Scientist: The surface in question is a patch of strands, loops and helix on immunity protein 35 of a polymorphic toxin system from Actinophytocola. The binder is a 92-residue minibinder.

Target: MTSIATLAELARLARPRLFAVYGLRHHPDAPPIIGWGMEFEGQDDVLFYLPEDSVTHHTVSAERVAQRFASLGEMHIDWFDEPSDRAEQLR

Starting binder: MREEELLLDAYAAILAAGGEPSRERAEAVAAELMRALGLTVETGWRPLPDRPRAYEARLSNPGGIVVILVYDEEEKMLTIKAFRERSEEEEQ

A model of the two together, with the target as the first chain:
Amino acid sequence: MTSIATLAELARLARPRLFAVYGLRHHPDAPPIIGWGMEFEGQDDVLFYLPEDSVTHHTVSAERVAQRFASLGEMHIDWFDEPSDRAEQLR
Amino acid sequence: MREEELLLDAYAAILAAGGEPSRERAEAVAAELMRALGLTVETGWRPLPDRPRAYEARLSNPGGIVVILVYDEEEKMLTIKAFRERSEEEEQ
């Protein structure tokens, strides 16, 4: 019988990698953050959300997302798997 | 229906189709959205004028829900935009 604690651990192990795309826009009034995404490991499966346009992209990599927006300016991918999240969890 | 609920339906449709983006998967996602949201094809898949390997479909229902799907073969990207279109009868 599978316990809730076991399911919680499996969910943590299977969680997607989160990232943002942002950068210096050619248009100075445009929002610098393009959107946020998640990458599902082992499936070449990325979902990316643009809140400004209420749009979702489904593609094979975060690099494809950044390429889609390269004409808007100098775009960067920032992955949120840093230890700073653990400091917040200790509160 | 709120727009975040439409995005959840789009996500569920993507998961149900499985695998990397393809023309066949884009059609499967569209079919699942039509089933889940009661949408019909307003405009079938047709090429975009400035991206010849990209195709657009527009789905809608009488309640004003619109879903636009774009599949770009070159980018291997399926794009979904969902919104509620205002009706003159509903809004005025």

Colleague: All structures and outcomes here are computed predictions, unverified by measurement. The starting binder has no reliable docking position.

Scientist: Then its loop residue G19 and strand 4 residue K76 have no known contacts. Are G19L and K76F together likely to hurt the interaction?

Colleague: Yes, they likely do. The binder remains unplaced, so contacts offer no explanation.

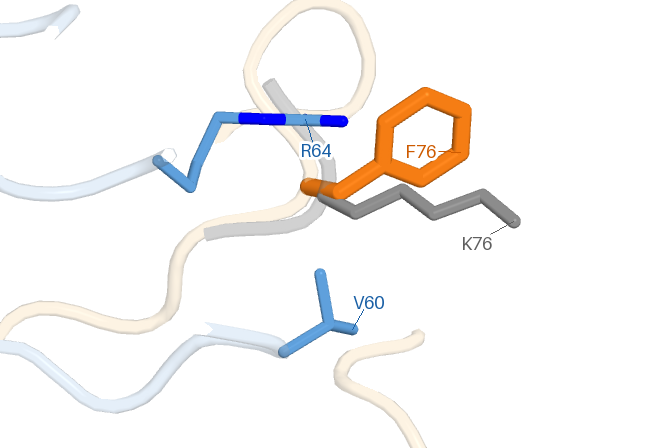
K76F beside target V60 and R64, with the old side chain gray, the new one orange and target residues blue. Only one of the repeated predictions is pictured each time, with dashes for its possible hydrogen bonds; the text goes by what most predictions agree on, which may be fewer bonds.

Scientist: Does Y11M in helix 1 with K76E, again from the unplaced start, improve binding?

Colleague: Yes, a predicted improvement, and this becomes the running best. E76 forms a salt bridge with target R64, rests against V60 and makes a backbone hydrogen bond to T59. M11 grazes target M38, L47 and T56. Reversing the charge near an arginine plausibly helps, though either change could contribute.

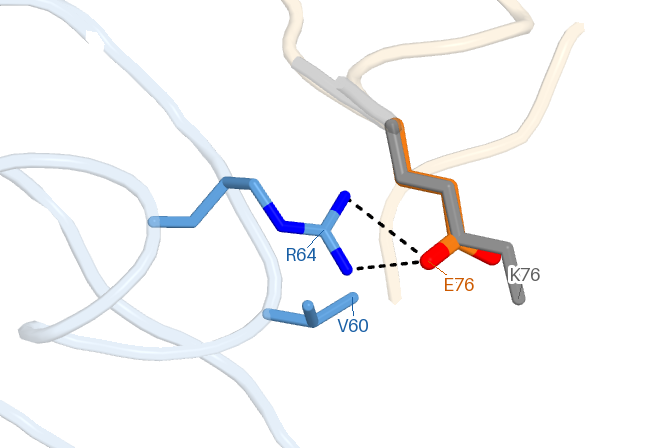
K76E with target V60 and R64.

Scientist: Binder L7 lies against target Y49, S54 and V55, while T79 in strand 4 touches and hydrogen-bonds to target H57. Is the L7Y, T79S variant a weaker or stronger partner?

Colleague: Weaker, the prediction suggests, with no dependable placement. Tyrosine may be too bulky, but its effect isn't isolated.

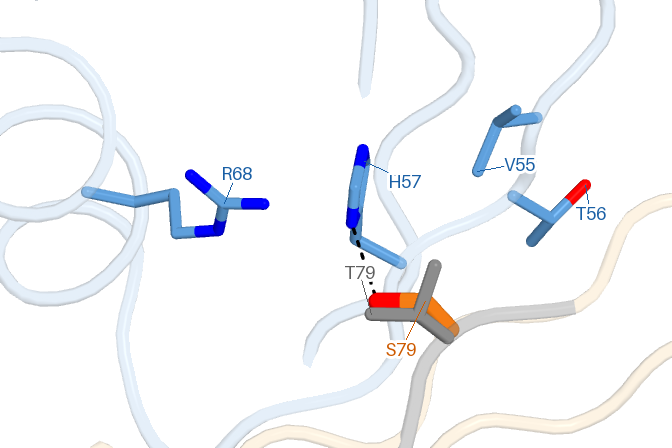
T79S with target V55, T56, H57 and R68.

Scientist: Would E76F with T79V hurt, given the old residues' bonds to target R64 and H57?

Colleague: Yes, probably badly. The docking becomes uncertain, perhaps because neither replacement side chain can make those polar bonds.

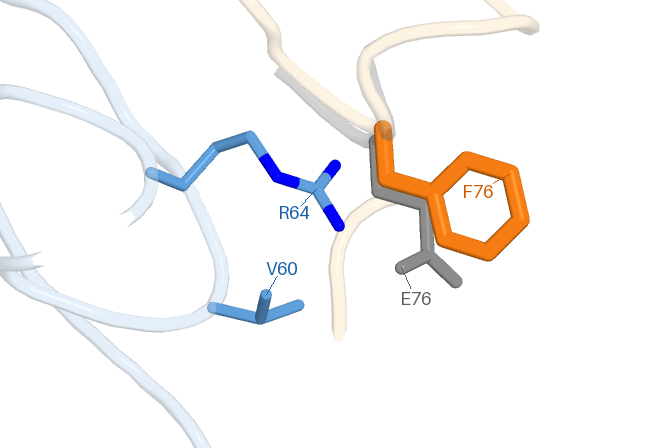
E76F with target V60 and R64.

Scientist: Binder loop residue E75 has a salt bridge to target R68 and a backbone hydrogen bond to R64. Is E75V an improvement?

Colleague: No, a predicted regression, without a settled pose. This lone change suggests that negative charge near the target's arginines matters.

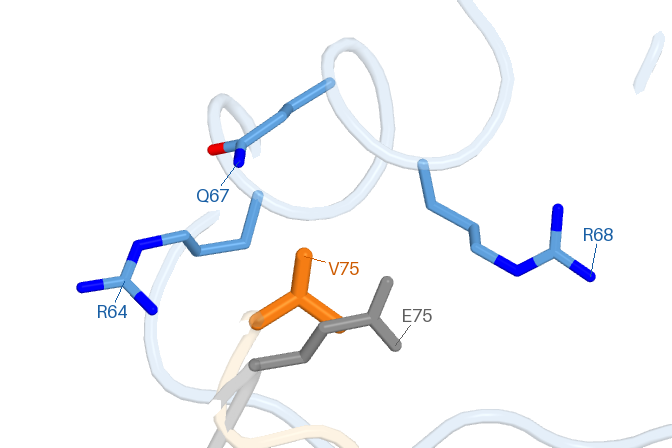
E75V with target R64, Q67 and R68.

Scientist: Binder G19 skims target D45 and H58, and M77 nestles among target H57, T59, R64 and R68. Weaker or stronger with G19N and M77I?

Colleague: Much weaker in the prediction, and no longer reliably docked. Branched isoleucine may fit worse than flexible methionine, or the loop may need glycine.

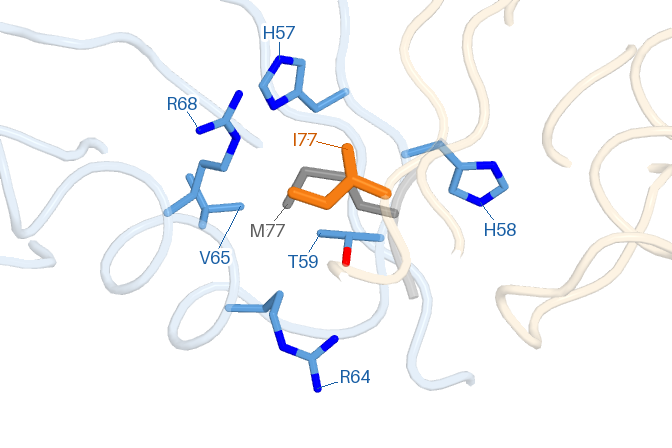
M77I with target H57, H58, T59, R64, V65 and R68.

Scientist: Binder I14 in helix 1 meets target L47 and H58, and loop residue P21 covers target H58, T59 and V60. Do I14L and P21I hurt?

Colleague: Yes, they likely do, leaving the placement unclear. Both positions stay nonpolar, so shape or proline's rigidity may matter.

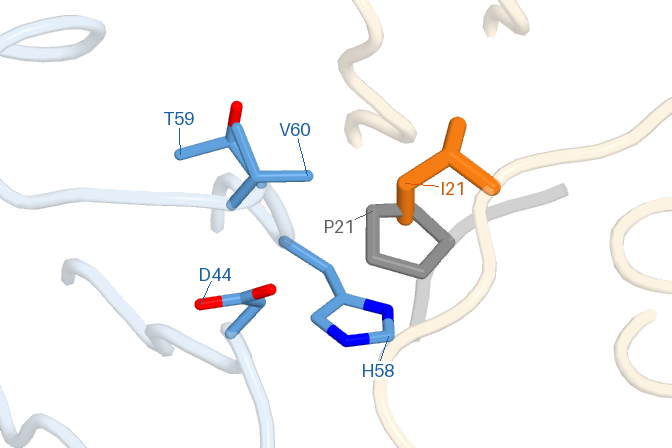
P21I with target D44, H58, T59 and V60.

Scientist: Does L7A, shortening the leucine against target Y49, S54 and V55, improve binding?

Colleague: Yes, a modelled improvement and the new running best. A7 keeps the contact with Y49, binder M11 now reaches it too, and E75 settles against target R68. A small side chain probably lets the helix seat better.

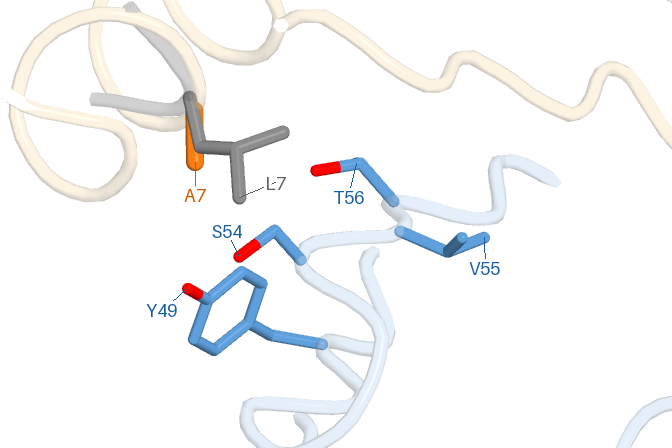
L7A with target Y49, S54, V55 and T56.

Scientist: With A7 on target Y49 and its helix neighbor L15 on target L47, is the A7R, L15V variant weaker or stronger?

Colleague: Weaker, it appears from the prediction. Neither new residue holds a contact, and binder M11 and I14 lose their packing. Binder D9, A13 and A16 meet the target instead, suggesting a shifted helix.

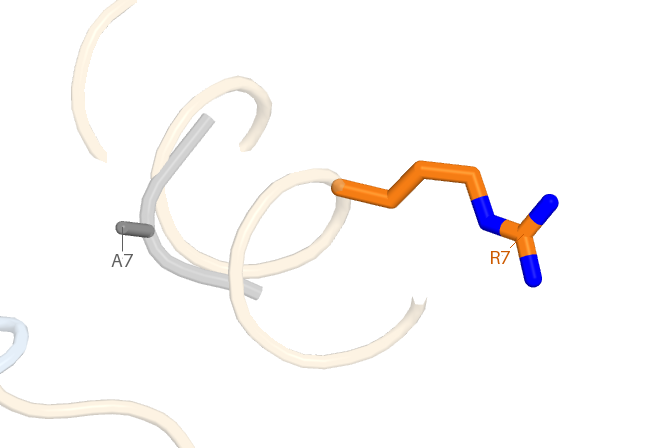
A7R, with the old binder laid onto the new pose and no target residue close enough to draw.

Scientist: Binder loop residue E20 sits near the similarly charged target D44, and T79 bonds to target H57. Is E20S with T79S likely to hurt?

Colleague: No, it should actually help, and becomes the running best. S20 brushes target Q43, D44 and H58, while S79 keeps the hydrogen bond. Relief of charge repulsion is a plausible reason, though unproven. T79S also appeared in a losing pair, which points some suspicion at its partner there, L7Y.

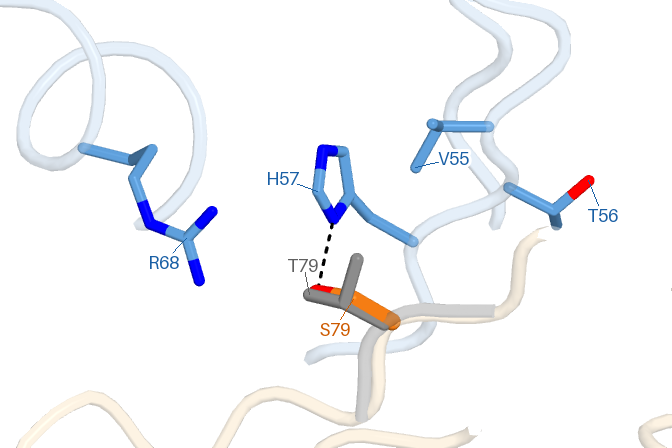
T79S with target V55, T56, H57 and R68.

Scientist: Binder R2, in a loop, has no lasting contact, and A82 in strand 4 only grazes target S54. Are R2S and A82P an improvement?

Colleague: Yes, as modelled, giving a new running best. S2 stays free, while P82 presses on S54. Binder R84 gains hydrogen bonds to the backbone of target E52 and D53, though K81 loses its bond to D53. Proline may steady the strand's end, but R2S could share the credit.

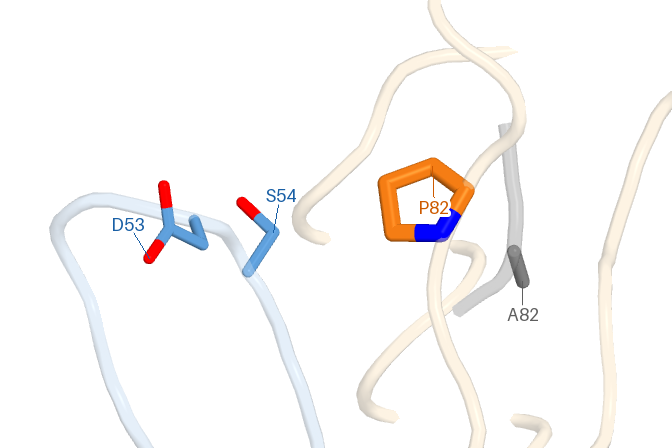
A82P with target D53 and S54.

Scientist: Binder E3 in helix 1 touches and hydrogen-bonds to target S54. Is E3K weaker or stronger?

Colleague: Weaker, by prediction. K3 finds no stable contact, and binder R84 loses its bond to target E52 and its packing on D53. Glutamate probably anchors this end by accepting the serine's hydrogen bond.

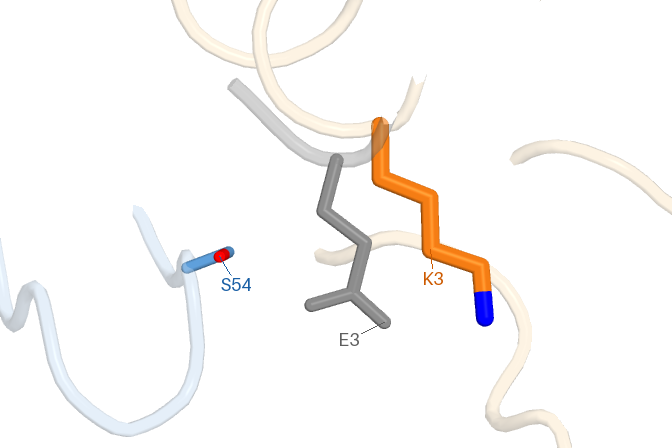
E3K with target S54.

Scientist: Binder S22 in a loop and S60 in strand 2 have no persistent target contacts. Would S22T and S60A hurt?

Colleague: Yes, they likely would. Neither engages the target, yet binder E3 and P82 stop packing on target S54, and R84 loses its bond to E52, while K81 regains its own to D53. The cause is unclear and presumably indirect.

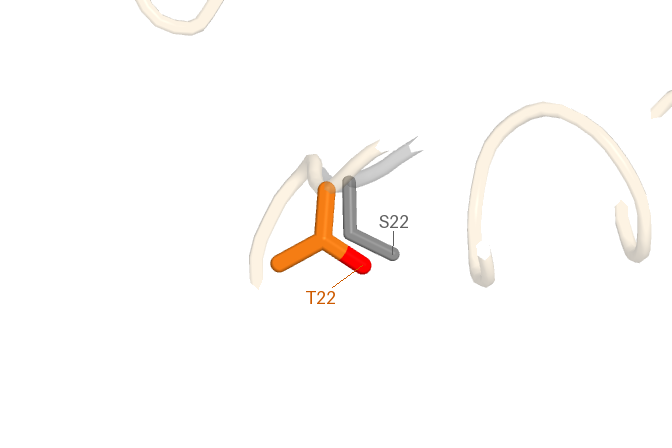
S22T, with no target residue close enough to draw.

Scientist: Does L15F improve on the leucine resting against target L47?

Colleague: No, predicted binding is about the same, so the running best stands. F15 leans on target F40 instead, apparently trading one hydrophobic contact for another.

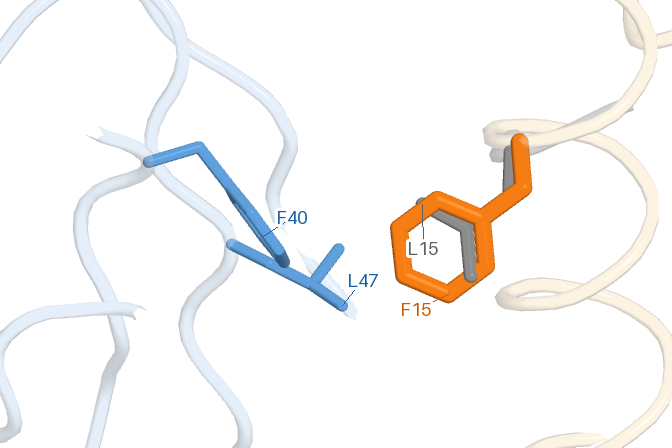
L15F with target F40 and L47.

Scientist: Binder I14 sits on target L47 and H58, and loop residue R51 is near the positive target R68. Weaker or stronger with I14Q and R51D?

Colleague: Far weaker in the model. Q14 keeps both neighbors and D51 has no steady partner, while binder E3 and P82 lose their packing on target S54. A polar group on a hydrophobic patch may cost more than removing the repulsion gains.

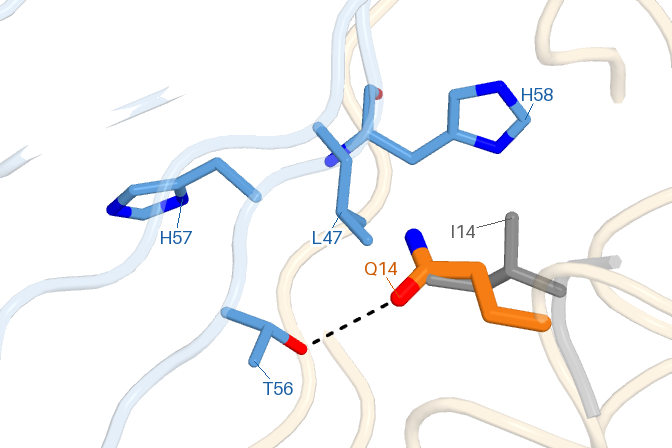
I14Q with target L47, T56, H57 and H58.

Scientist: Do I14F and E76D hurt, replacing that isoleucine and the glutamate paired with target R64?

Colleague: Yes, likely a great deal. D76 retains the glutamate's contacts, but F14 keeps only target H58, and binder E3 and A7 let go of target S54 and Y49. The ring may displace helix 1, although the shorter acid isn't cleared of blame.

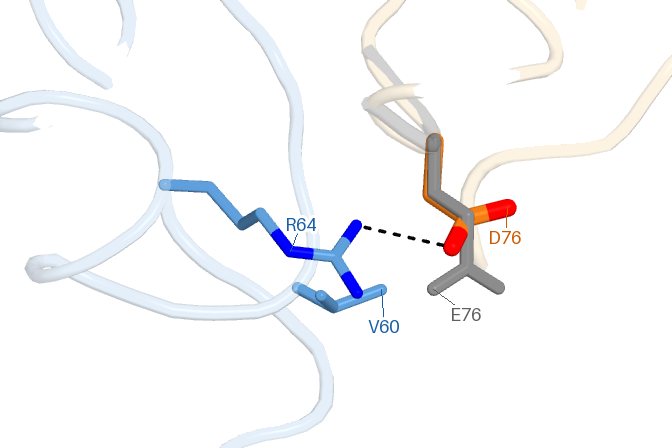
E76D with target V60 and R64.

Scientist: Binder E3 bonds to target S54, and L78 in strand 4 pairs backbone to backbone with target H58. Is E3Y with L78H an improvement?

Colleague: No, a large predicted regression, with no trustworthy pose. Histidine might disturb the strand pairing, on top of losing the glutamate.

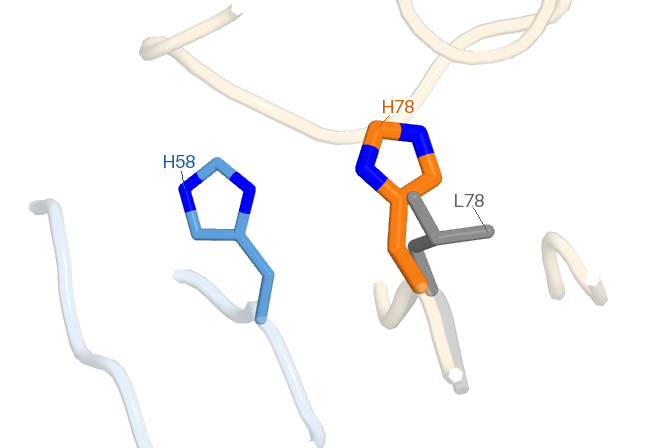
L78H with target H58.

Scientist: Binder E3 and S79 hydrogen-bond to target S54 and H57, respectively. Is E3R with S79A weaker or stronger?

Colleague: Much weaker, the model suggests. Both bonds disappear, leaving glancing contacts. Binder M77 reaches target V65, but P82 leaves S54 and R84 loses its bonds to the target backbone. Those small polar anchors probably help align the binder.

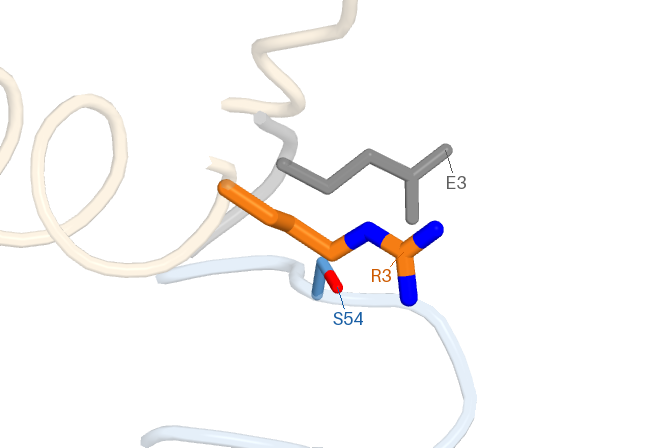
E3R with target S54.

Scientist: With E3 on target S54 and A7 on target Y49, would E3Y and A7W hurt?

Colleague: Yes, probably severely. The rings touch those same residues, but the hydrogen bond to S54 goes, binder M11 leaves Y49 and R84 loses its bond to target E52. Bulk may wedge the helix away.

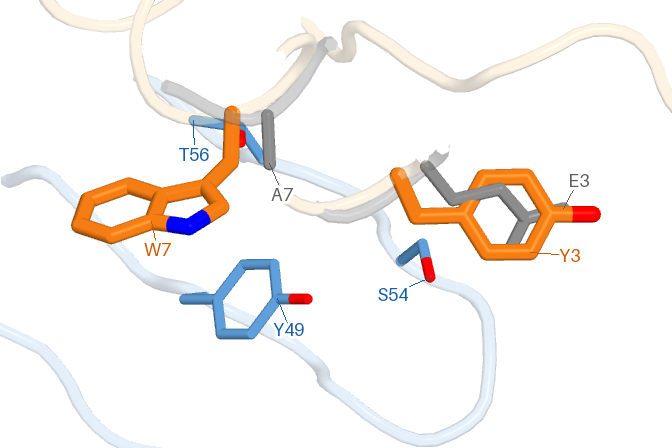
E3Y and A7W with target Y49, S54 and T56.

Scientist: Which design comes out best overall?

Colleague: The one carrying R2S, L7A, Y11M, E20S, K76E, T79S and A82P. It is predicted to bind far better than the start, with a confidently modelled interface.

Final binder: MSEEELALDAMAAILAAGGSPSRERAEAVAAELMRALGLTVETGWRPLPDRPRAYEARLSNPGGIVVILVYDEEEEMLSIKPFRERSEEEEQ

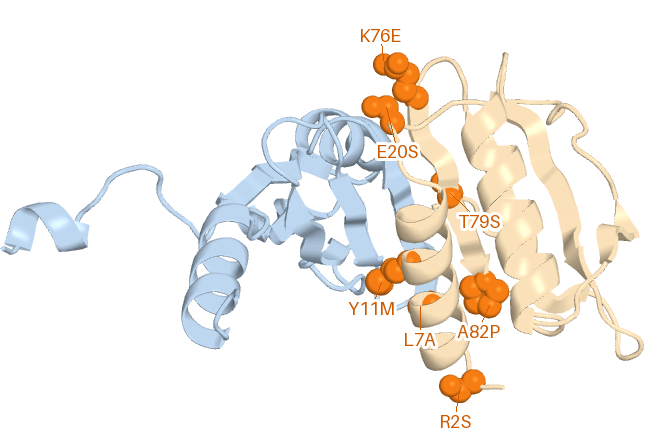
The whole final complex, with the target pale blue, the binder pale orange and side chains that differ from the start as orange spheres.

Scientist: What does this target want from a binder?

Colleague: The predictions favor a strand whose backbone pairs with target H58 and T56, here through binder L78 and I80. They favor glutamates at binder 75 and 76 facing target R68 and R64, methionine packed beside them at 77, and a hydroxyl at 79 for target H57. Binder P21 covers target H58 through V60, while P82 meets S54 and R84 holds the E52–D53 loop.

Along helix 1, they favor glutamate at 3 for target S54, a small residue at 7 and methionine at 11 against Y49, isoleucine at 14 on L47 and H58, and leucine or phenylalanine at 15. They suggest avoiding bulk at binder 7, positive or aromatic residues at 3, loss of the acids facing the target's arginines, and probably negative charge near target D44.